Biochemist: How does a small helical protein cover a site where aromatic and aliphatic side chains mix with acidic ones? It has to displace water while leaving the polar groups with partners. Our target is a Shewanella protein described as "transcription activator, effector binding", possibly just one domain of it.

The target sequence: MKTINLAPKSLVGMSVRTNNGAESEAATQKIAPLWQAFMGQYGEQIFGKLPVYGVYYDYASDMDGDYSLMTAVEAGTIEHDDKLTPLTLEGGNYLCFSATGEMPQAVISLWQQIWAYFQRPDCPYRRQYLTDFECYAEPDSVDIYIGVHVEV

The starting minibinder, 70 residues long: GKPGMPVGFSDLALFAAMLPFMKELLKKKAEGDEELLEKLEEIFEKMEKEMEEAQEFMKELYEEMKKESQ

Modelled complex:
Amino acid sequence: MKTINLAPKSLVGMSVRTNNGAESEAATQKIAPLWQAFMGQYGEQIFGKLPVYGVYYDYASDMDGDYSLMTAVEAGTIEHDDKLTPLTLEGGNYLCFSATGEMPQAVISLWQQIWAYFQRPDCPYRRQYLTDFECYAEPDSVDIYIGVHVEV
Amino acid sequence: GKPGMPVGFSDLALFAAMLPFMKELLKKKAEGDEELLEKLEEIFEKMEKEMEEAQEFMKELYEEMKKESQ
């Protein structure tokens, strides 16, 4: 885990509005069909060629936990399509958590570590709740970026 | 009450969407090698089983998380 300051980054992709409750059930999940559509439509331009992003944004301010998820690549790296919408990853400070290894176990363990970290009563960081994202540049390696407040 | 933390459902969904592409790539590389093709079939079956187990695990993790938030 390492703190990093990032410049804004322009992405394009497809998104859905969801929450973890809906995603825990096959009948209501929205993210899986989104990835199927995105990779089905653009996967030949992406697979083995480009880093792939999963971006979490527009977090609800209440206990329902609604958020938007965008399946994305960097803007300008694939052919334009009216189904692709832009999103700017917020510039600022992030905590970067990384894993390399056999998937999906490696990324599952990584999310457990991230959760445990932010659940600590003595956690020195407050989440920003602007953009959080996953980046896969290689099939066996993932970087997860959690936006955090800049100390004043 | 905090806003939610993602739990990895998106990551699992991405791997499921990528699996057909991985299968096509590896089968092309193994073209003409019957023994390697059989080994790849075994690897793909293992990966599919692991994805099913991961889906169940992520559901269990979410349920545990939900209890902790109450």

Structural biologist: The binder meets the site with an N-terminal loop and two helices. All structures and binding changes here are computed predictions, not laboratory measurements.

Biochemist: What does Ser10Ala + Phe57Leu do?

Structural biologist: It is expected to hurt. In the binder's first helix, alanine keeps the backbone hydrogen bond to target Trp35 but loses the one from serine's hydroxyl. In the second helix, leucine loses phenylalanine's contacts with target Ile108 and Gln112. Either loss could matter.

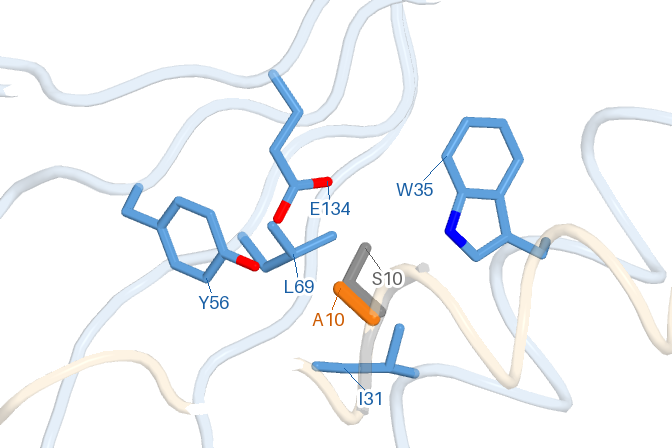
Ser10Ala, with the old side chain gray, the new one orange, and target Ile31, Trp35, Leu69 and Glu134 blue. Each close-up shows one of several predicted models, with close polar atoms joined by dashes; the text follows the consensus of the predictions, so the two can differ.

Biochemist: And Phe21Met + Glu50Met?

Structural biologist: Predicted binding stays about the same. Met21, in the first helix, still covers target Met39, Gly43 and Phe47, though not Glu44. Met50, in the second, removes a negative charge near target Glu102 but finds no lasting partner.

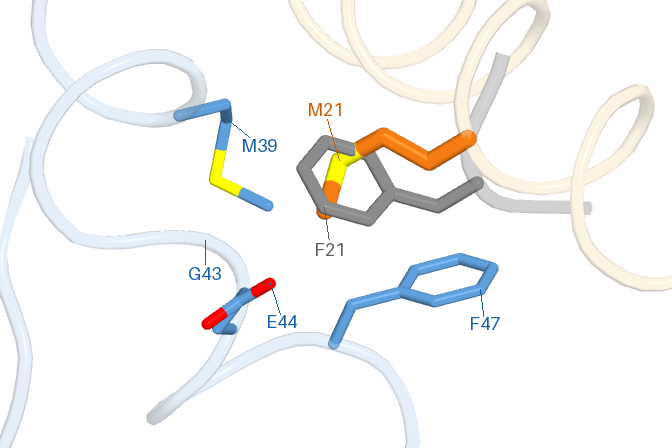
Phe21Met beside target Met39, Gly43, Glu44 and Phe47.

Biochemist: How does Val7His + Leu14Phe fare?

Structural biologist: This pair is expected to hurt. Phe14, in the first helix, keeps leucine's target neighbours. In the loop, His7 gains a backbone hydrogen bond to target Tyr56, but nearby binder residues lose their hold on target Phe118, Arg127 and Tyr129. Fitting the histidine may displace the loop.

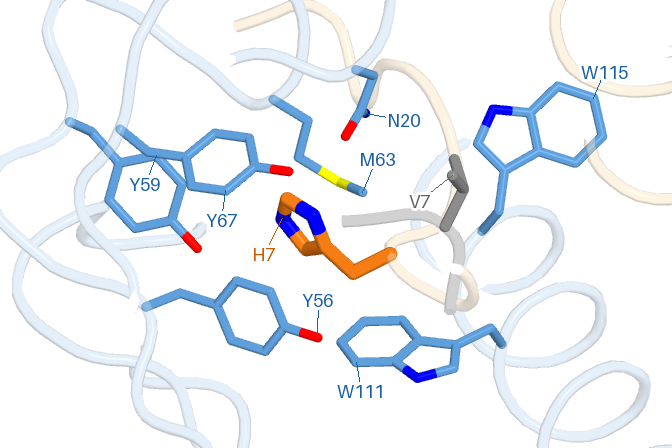
Val7His among target Asn20, Tyr56, Tyr67, Trp111 and Trp115.

Biochemist: What about Leu14Phe + Leu61Met?

Structural biologist: That is expected to help, and it replaces the starting design as the current lead. Phe14 lies against target Trp35, Val52 and Tyr136, where a ring plausibly suits the aromatic walls. Met61, in the second helix, keeps the contact with target Gln112, and binder Ser10 gains a hydrogen bond to target Glu134. Neither mutation appears alone, but the result suggests that His7 is the previous mutant's problem.

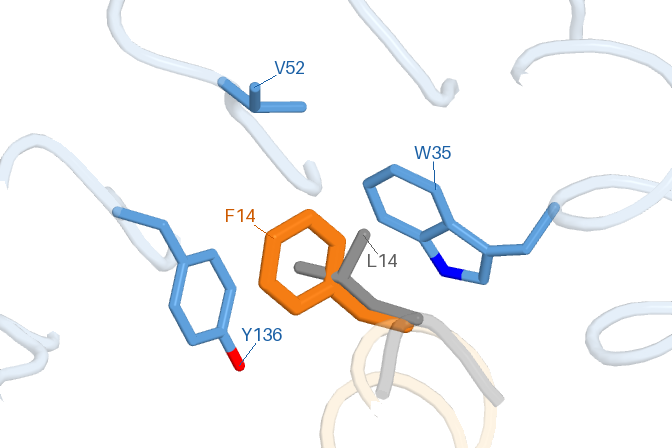
Leu14Phe with target Trp35, Val52 and Tyr136.

Biochemist: On that background, what does Met5Leu + Glu50Leu do?

Structural biologist: Little change is expected. Leu5 preserves the loop's backbone hydrogen bond to target Asn20 and adds target Ile114 and Ile146 to its nonpolar neighbours. Leu50 reaches target Pro104 and Gln105. The extra contacts bring no clear predicted gain, so neither mutation is kept.

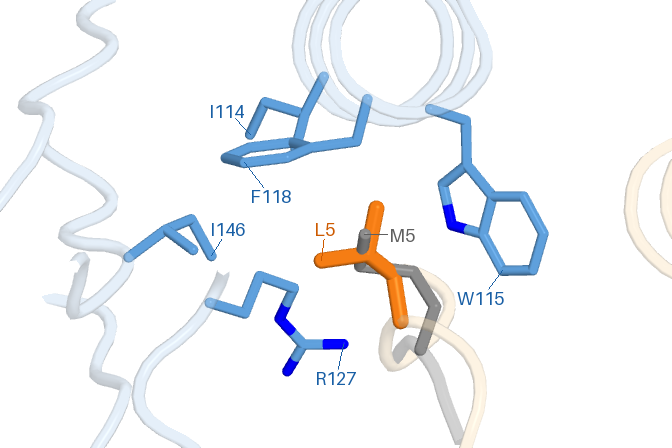
Met5Leu among target Ile114, Trp115, Phe118, Arg127 and Ile146.

Biochemist: And Val7His + Phe14Glu?

Structural biologist: It is expected to hurt badly. Glu14 loses target Val52 and puts a carboxylate between target Trp35 and Tyr136, where shedding its water is probably costly. His7 again bonds to target Tyr56 while other loop contacts go, including binder Met5's hydrogen bond to target Asn20.

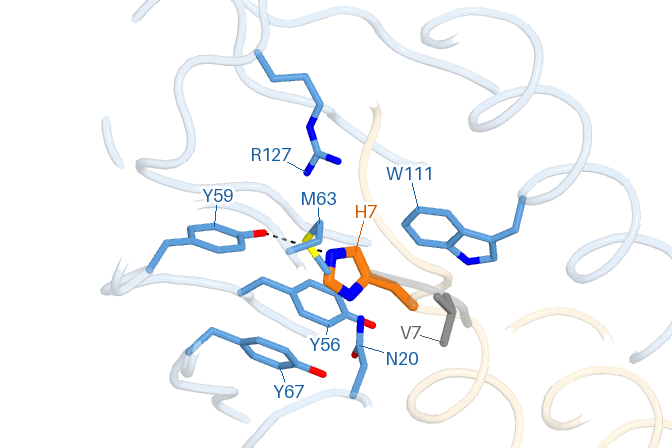
Val7His near target Asn20, Tyr56, Tyr59, Met63 and Tyr67.

Biochemist: What happens with Gly4Glu + Phe9Trp?

Structural biologist: The expected effect is neutral. Glu4 keeps the loop's backbone hydrogen bond to target Arg127 and adds a bond to target Asn20. Trp9, in the first helix, rests on target Glu23 and Ser24 just as phenylalanine does, so the larger ring seems to fit without adding much.

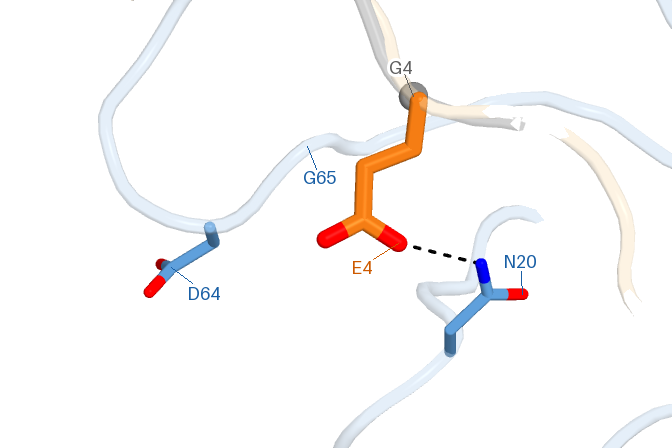
Gly4Glu beside target Asn20, Asp64 and Gly65.

Biochemist: How about Ser10Tyr + Ala13Arg?

Structural biologist: That is expected to hurt severely, and the binder can no longer be placed reliably. In the current lead, both small residues sit on the first helix against target Ile31 and Trp35. Bulky replacements probably cannot fit, though there are no trustworthy new contacts to confirm it.

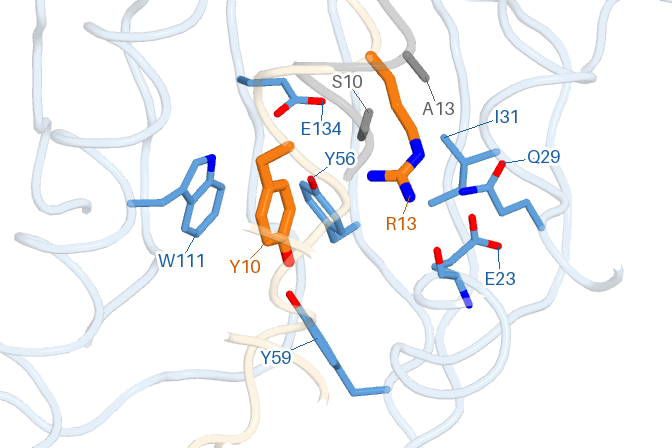
Ser10Tyr + Ala13Arg laid onto the current lead's pose, with target Glu23, Ile31, Tyr56, Trp111 and Glu134.

Biochemist: What is the prediction for Ala17Leu + Glu50Leu?

Structural biologist: It is expected to hurt a great deal. Leu17 still meets target Trp35, Gln36 and Met39, but earlier residues of the first helix lose contacts with target Ile31, Pro104 and Tyr136. Leu50 touches target Pro104 and is tolerated in another mutant, so the likelier cause is Leu17 wedging the helix outward.

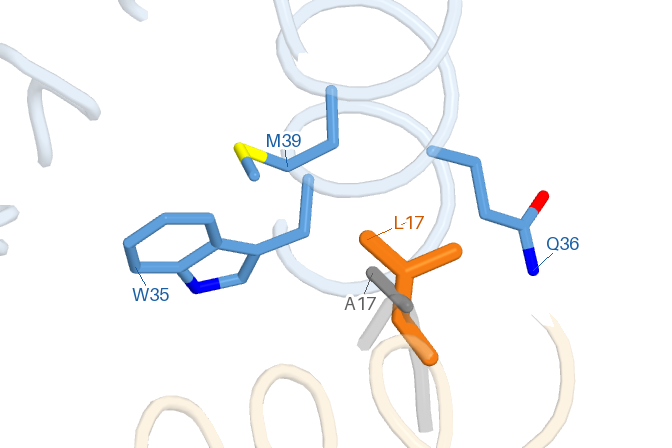
Ala17Leu against target Trp35, Gln36 and Met39.

Biochemist: And Ala13Arg + Glu50Thr?

Structural biologist: This too is expected to hurt severely, leaving the binder's position uncertain. Both mutants carrying Arg13 behave this way, whereas position 50 accepts other replacements. I infer that a long, charged side chain cannot occupy alanine's space against target Ile31, Ala32 and Trp35.

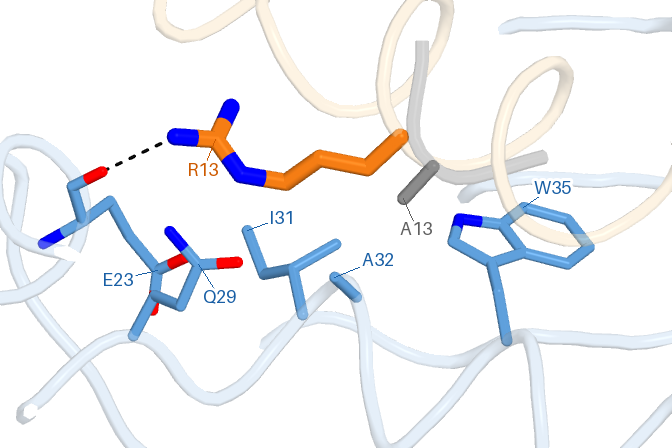
Ala13Arg with target Glu23, Gln29, Ile31, Ala32 and Trp35.

Biochemist: What does Ser10Pro + Asp11Glu do?

Structural biologist: It is expected to hurt greatly. Proline has neither a hydroxyl nor a backbone NH, and position 10 loses its hydrogen bonds to target Trp35 and Glu134. Next along the helix, Glu11 keeps aspartate's bond to target Trp111, loses the one to Tyr136, and presses against the similarly charged Glu134. Both mutations plausibly contribute.

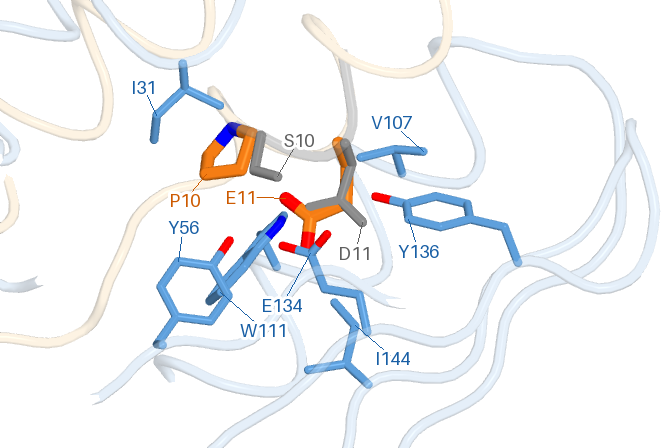
Ser10Pro + Asp11Glu among target Ile31, Tyr56, Trp111, Glu134 and Tyr136.

Biochemist: And Asp11Ser + Pro20Ser?

Structural biologist: This mutant is expected to help and becomes the current lead. Ser11 retains the hydrogen bonds to target Trp111 and Tyr136 and adds one to Glu134, replacing a likely repulsion with an attraction. Ser20 bonds to target Gln36, where proline has no stable contact, and may also make the first helix more regular. Their contributions cannot be separated.

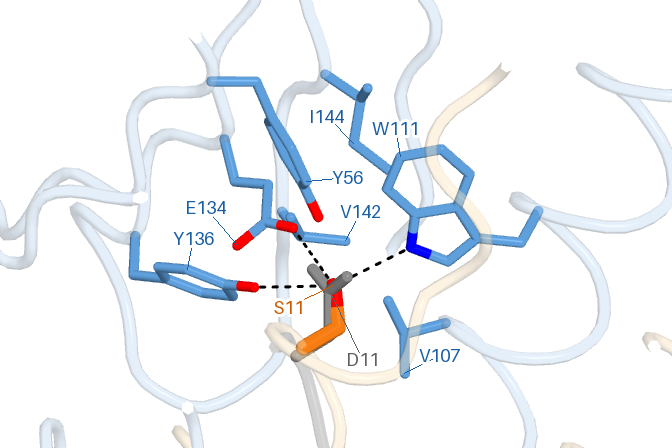
Asp11Ser with target Val107, Trp111, Glu134 and Tyr136.

Biochemist: From there, what about Phe57Leu + Tyr62Glu?

Structural biologist: The pair is expected to hurt. Tyr62, in the second helix, covers target Asn20, Gly21 and Ser24 and bonds to the Gly21 backbone, while glutamate only grazes Ser24. Leu57 keeps its target neighbours this time, but the binder's loop loses some contacts. Losing either ring could be responsible.

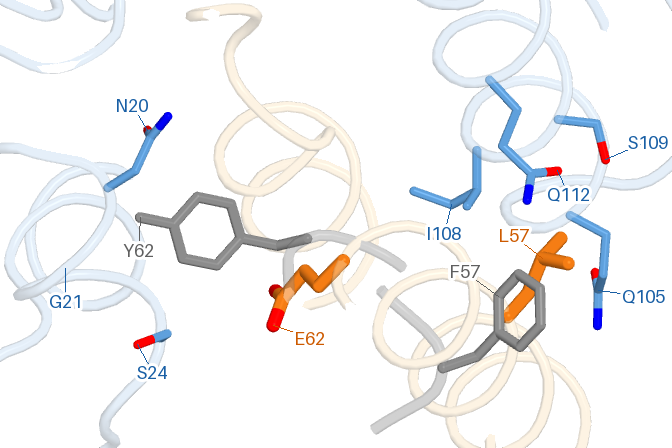
Phe57Leu + Tyr62Glu with target Asn20, Gly21, Ser24, Ile108 and Gln112.

Biochemist: How does Pro3Lys + Met65Gln compare?

Structural biologist: It is expected to make little difference. Lys3, in the loop, keeps target Tyr129 and extends to Tyr59 and Ser61. Gln65, late in the second helix, lies against target Trp115 as methionine does, so that contact seems to tolerate polarity.

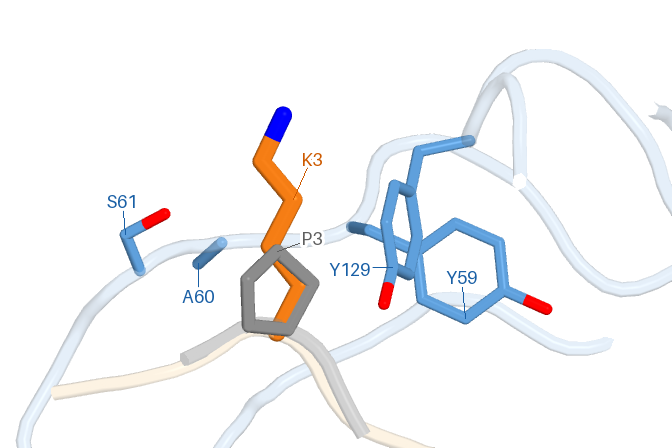
Pro3Lys beside target Tyr59, Ala60, Ser61 and Tyr129.

Biochemist: And Ala13Leu + Phe14Ser?

Structural biologist: That is expected to hurt badly. Leu13, although larger than alanine, loses contact with target Trp35. Ser14 gains a hydrogen bond to target Tyr136 but no longer reaches Val52. The mutant probably crowds one spot while underfilling the next.

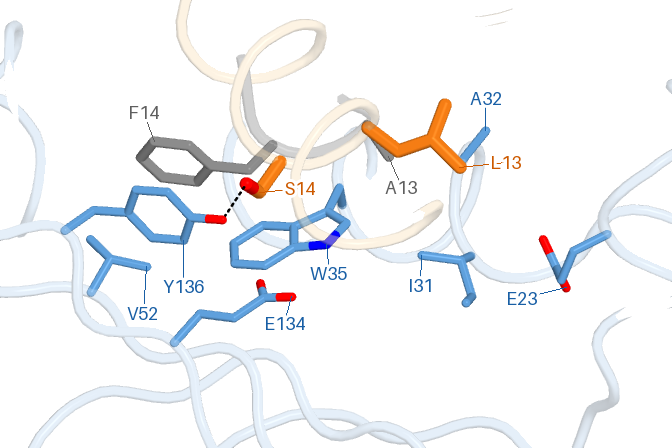
Ala13Leu + Phe14Ser among target Ile31, Ala32, Trp35, Val52 and Tyr136.

Biochemist: What about Ala13Gly + Met18Ala?

Structural biologist: No real change is expected. Gly13 only brushes target Ala32 and Trp35, and Ala18, further along the helix, hardly reaches target Met39 and Phe47. Binder Phe14 picks up Met39, which may compensate. Position 13 seems to tolerate shrinking much better than growing.

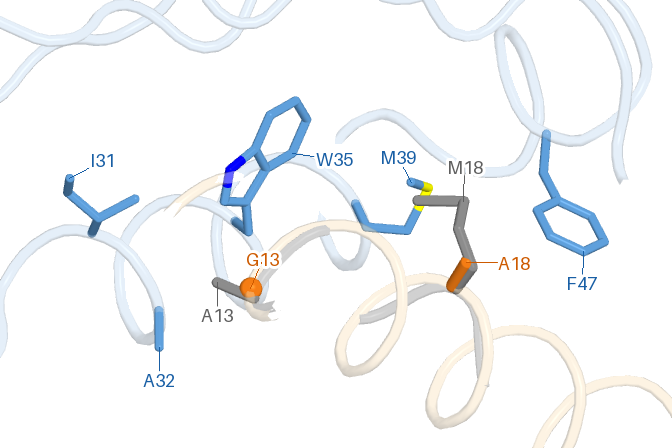
Ala13Gly + Met18Ala with target Ile31, Ala32, Trp35, Met39 and Phe47.

Biochemist: And Pro3Lys + Ala13Gly?

Structural biologist: Predicted binding again holds level. Lys3 adds target Tyr59 and Ser61, while Gly13 gives up most of alanine's contact. This agrees with the other mutants carrying them, and the current lead stays.

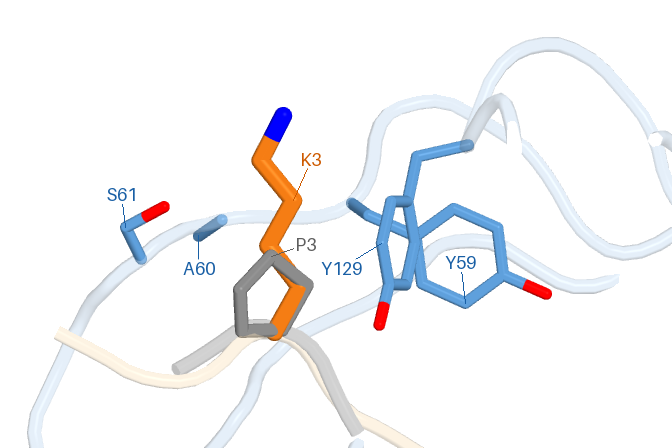
Pro3Lys near target Tyr59, Ala60, Ser61 and Tyr129.

Biochemist: What does Ser10Ala + Met51Arg do?

Structural biologist: It is expected to hurt. Ala10 lacks the hydroxyl that bonds to target Trp35 and Glu134, and Arg51, in the second helix, loses methionine's contact with target Pro104. Every mutant replacing Ser10 fares worse, which points to the serine, though each carries another mutation.

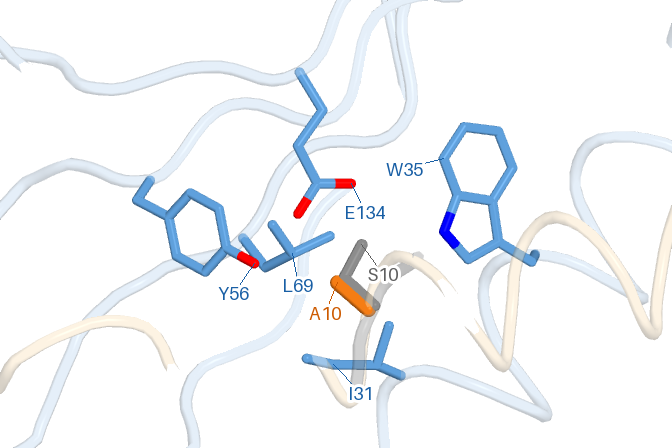
Ser10Ala among target Ile31, Trp35, Tyr56, Leu69 and Glu134.

Biochemist: How about Met22Leu + Tyr62Phe?

Structural biologist: It is expected to be roughly neutral. Leu22 keeps the first helix's contact with target Phe47. Phe62 loses the hydrogen bond to target Gly21 but still covers Asn20, Gly21 and Ser24, suggesting that the ring matters more than its hydroxyl.

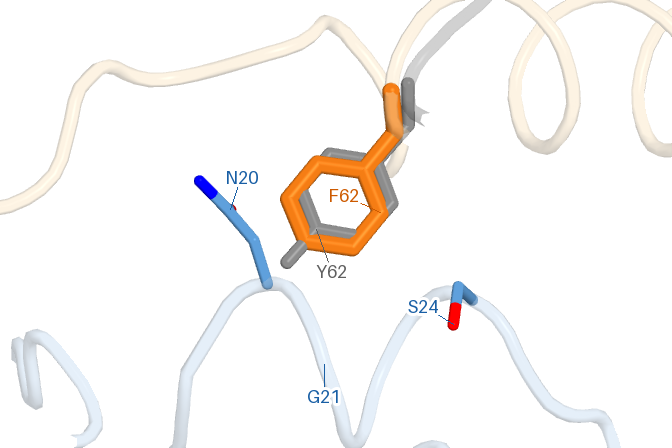
Tyr62Phe beside target Asn20, Gly21 and Ser24.

Biochemist: Which design comes out best overall?

Structural biologist: The one carrying Asp11Ser + Leu14Phe + Pro20Ser + Leu61Met. It is predicted to bind better than the starting design, and its interface is modelled with confidence.

Its sequence: GKPGMPVGFSSLAFFAAMLSFMKELLKKKAEGDEELLEKLEEIFEKMEKEMEEAQEFMKEMYEEMKKESQ

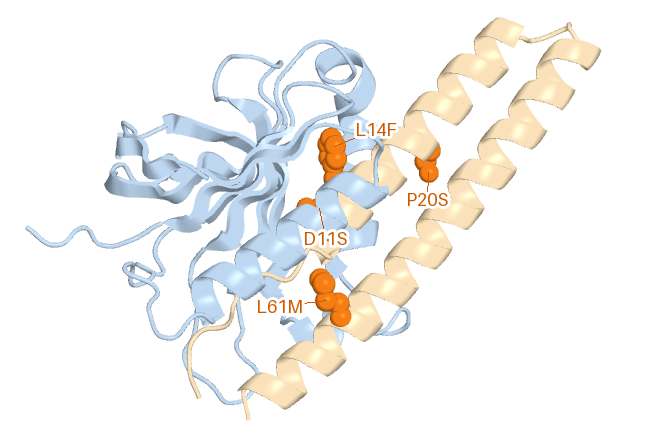
The whole final complex, with the target pale blue, the binder pale orange, and the side chains that differ from the start as orange spheres.

Biochemist: So what does this target want from a binder?

Structural biologist: The predictions favor a closely seated first helix, with the caution that all the mutations come in pairs. At binder positions 10 and 11, they favor small hydroxyl side chains that can hydrogen bond among target Trp35, Trp111, Glu134 and Tyr136. Position 14 suits a large nonpolar residue, with phenylalanine in the best design. Positions 13 and 17, against target Trp35, do best kept small, and serine at 20 can reach target Gln36.

Around that core, the favored designs keep the loop's backbone bonds to target Asn20 and Arg127, nonpolar residues at 51 and 57 against target Pro104 and Ile108, and an aromatic ring at 62. Binder positions 3, 4, 5, 9, 18, 21, 22, 50 and 65 accept some replacements without clear gain. The predictions argue against bulk at 10, 13 or 17, proline at 10, an acid at 11 beside target Glu134, a charged or small polar residue at 14, and histidine at 7.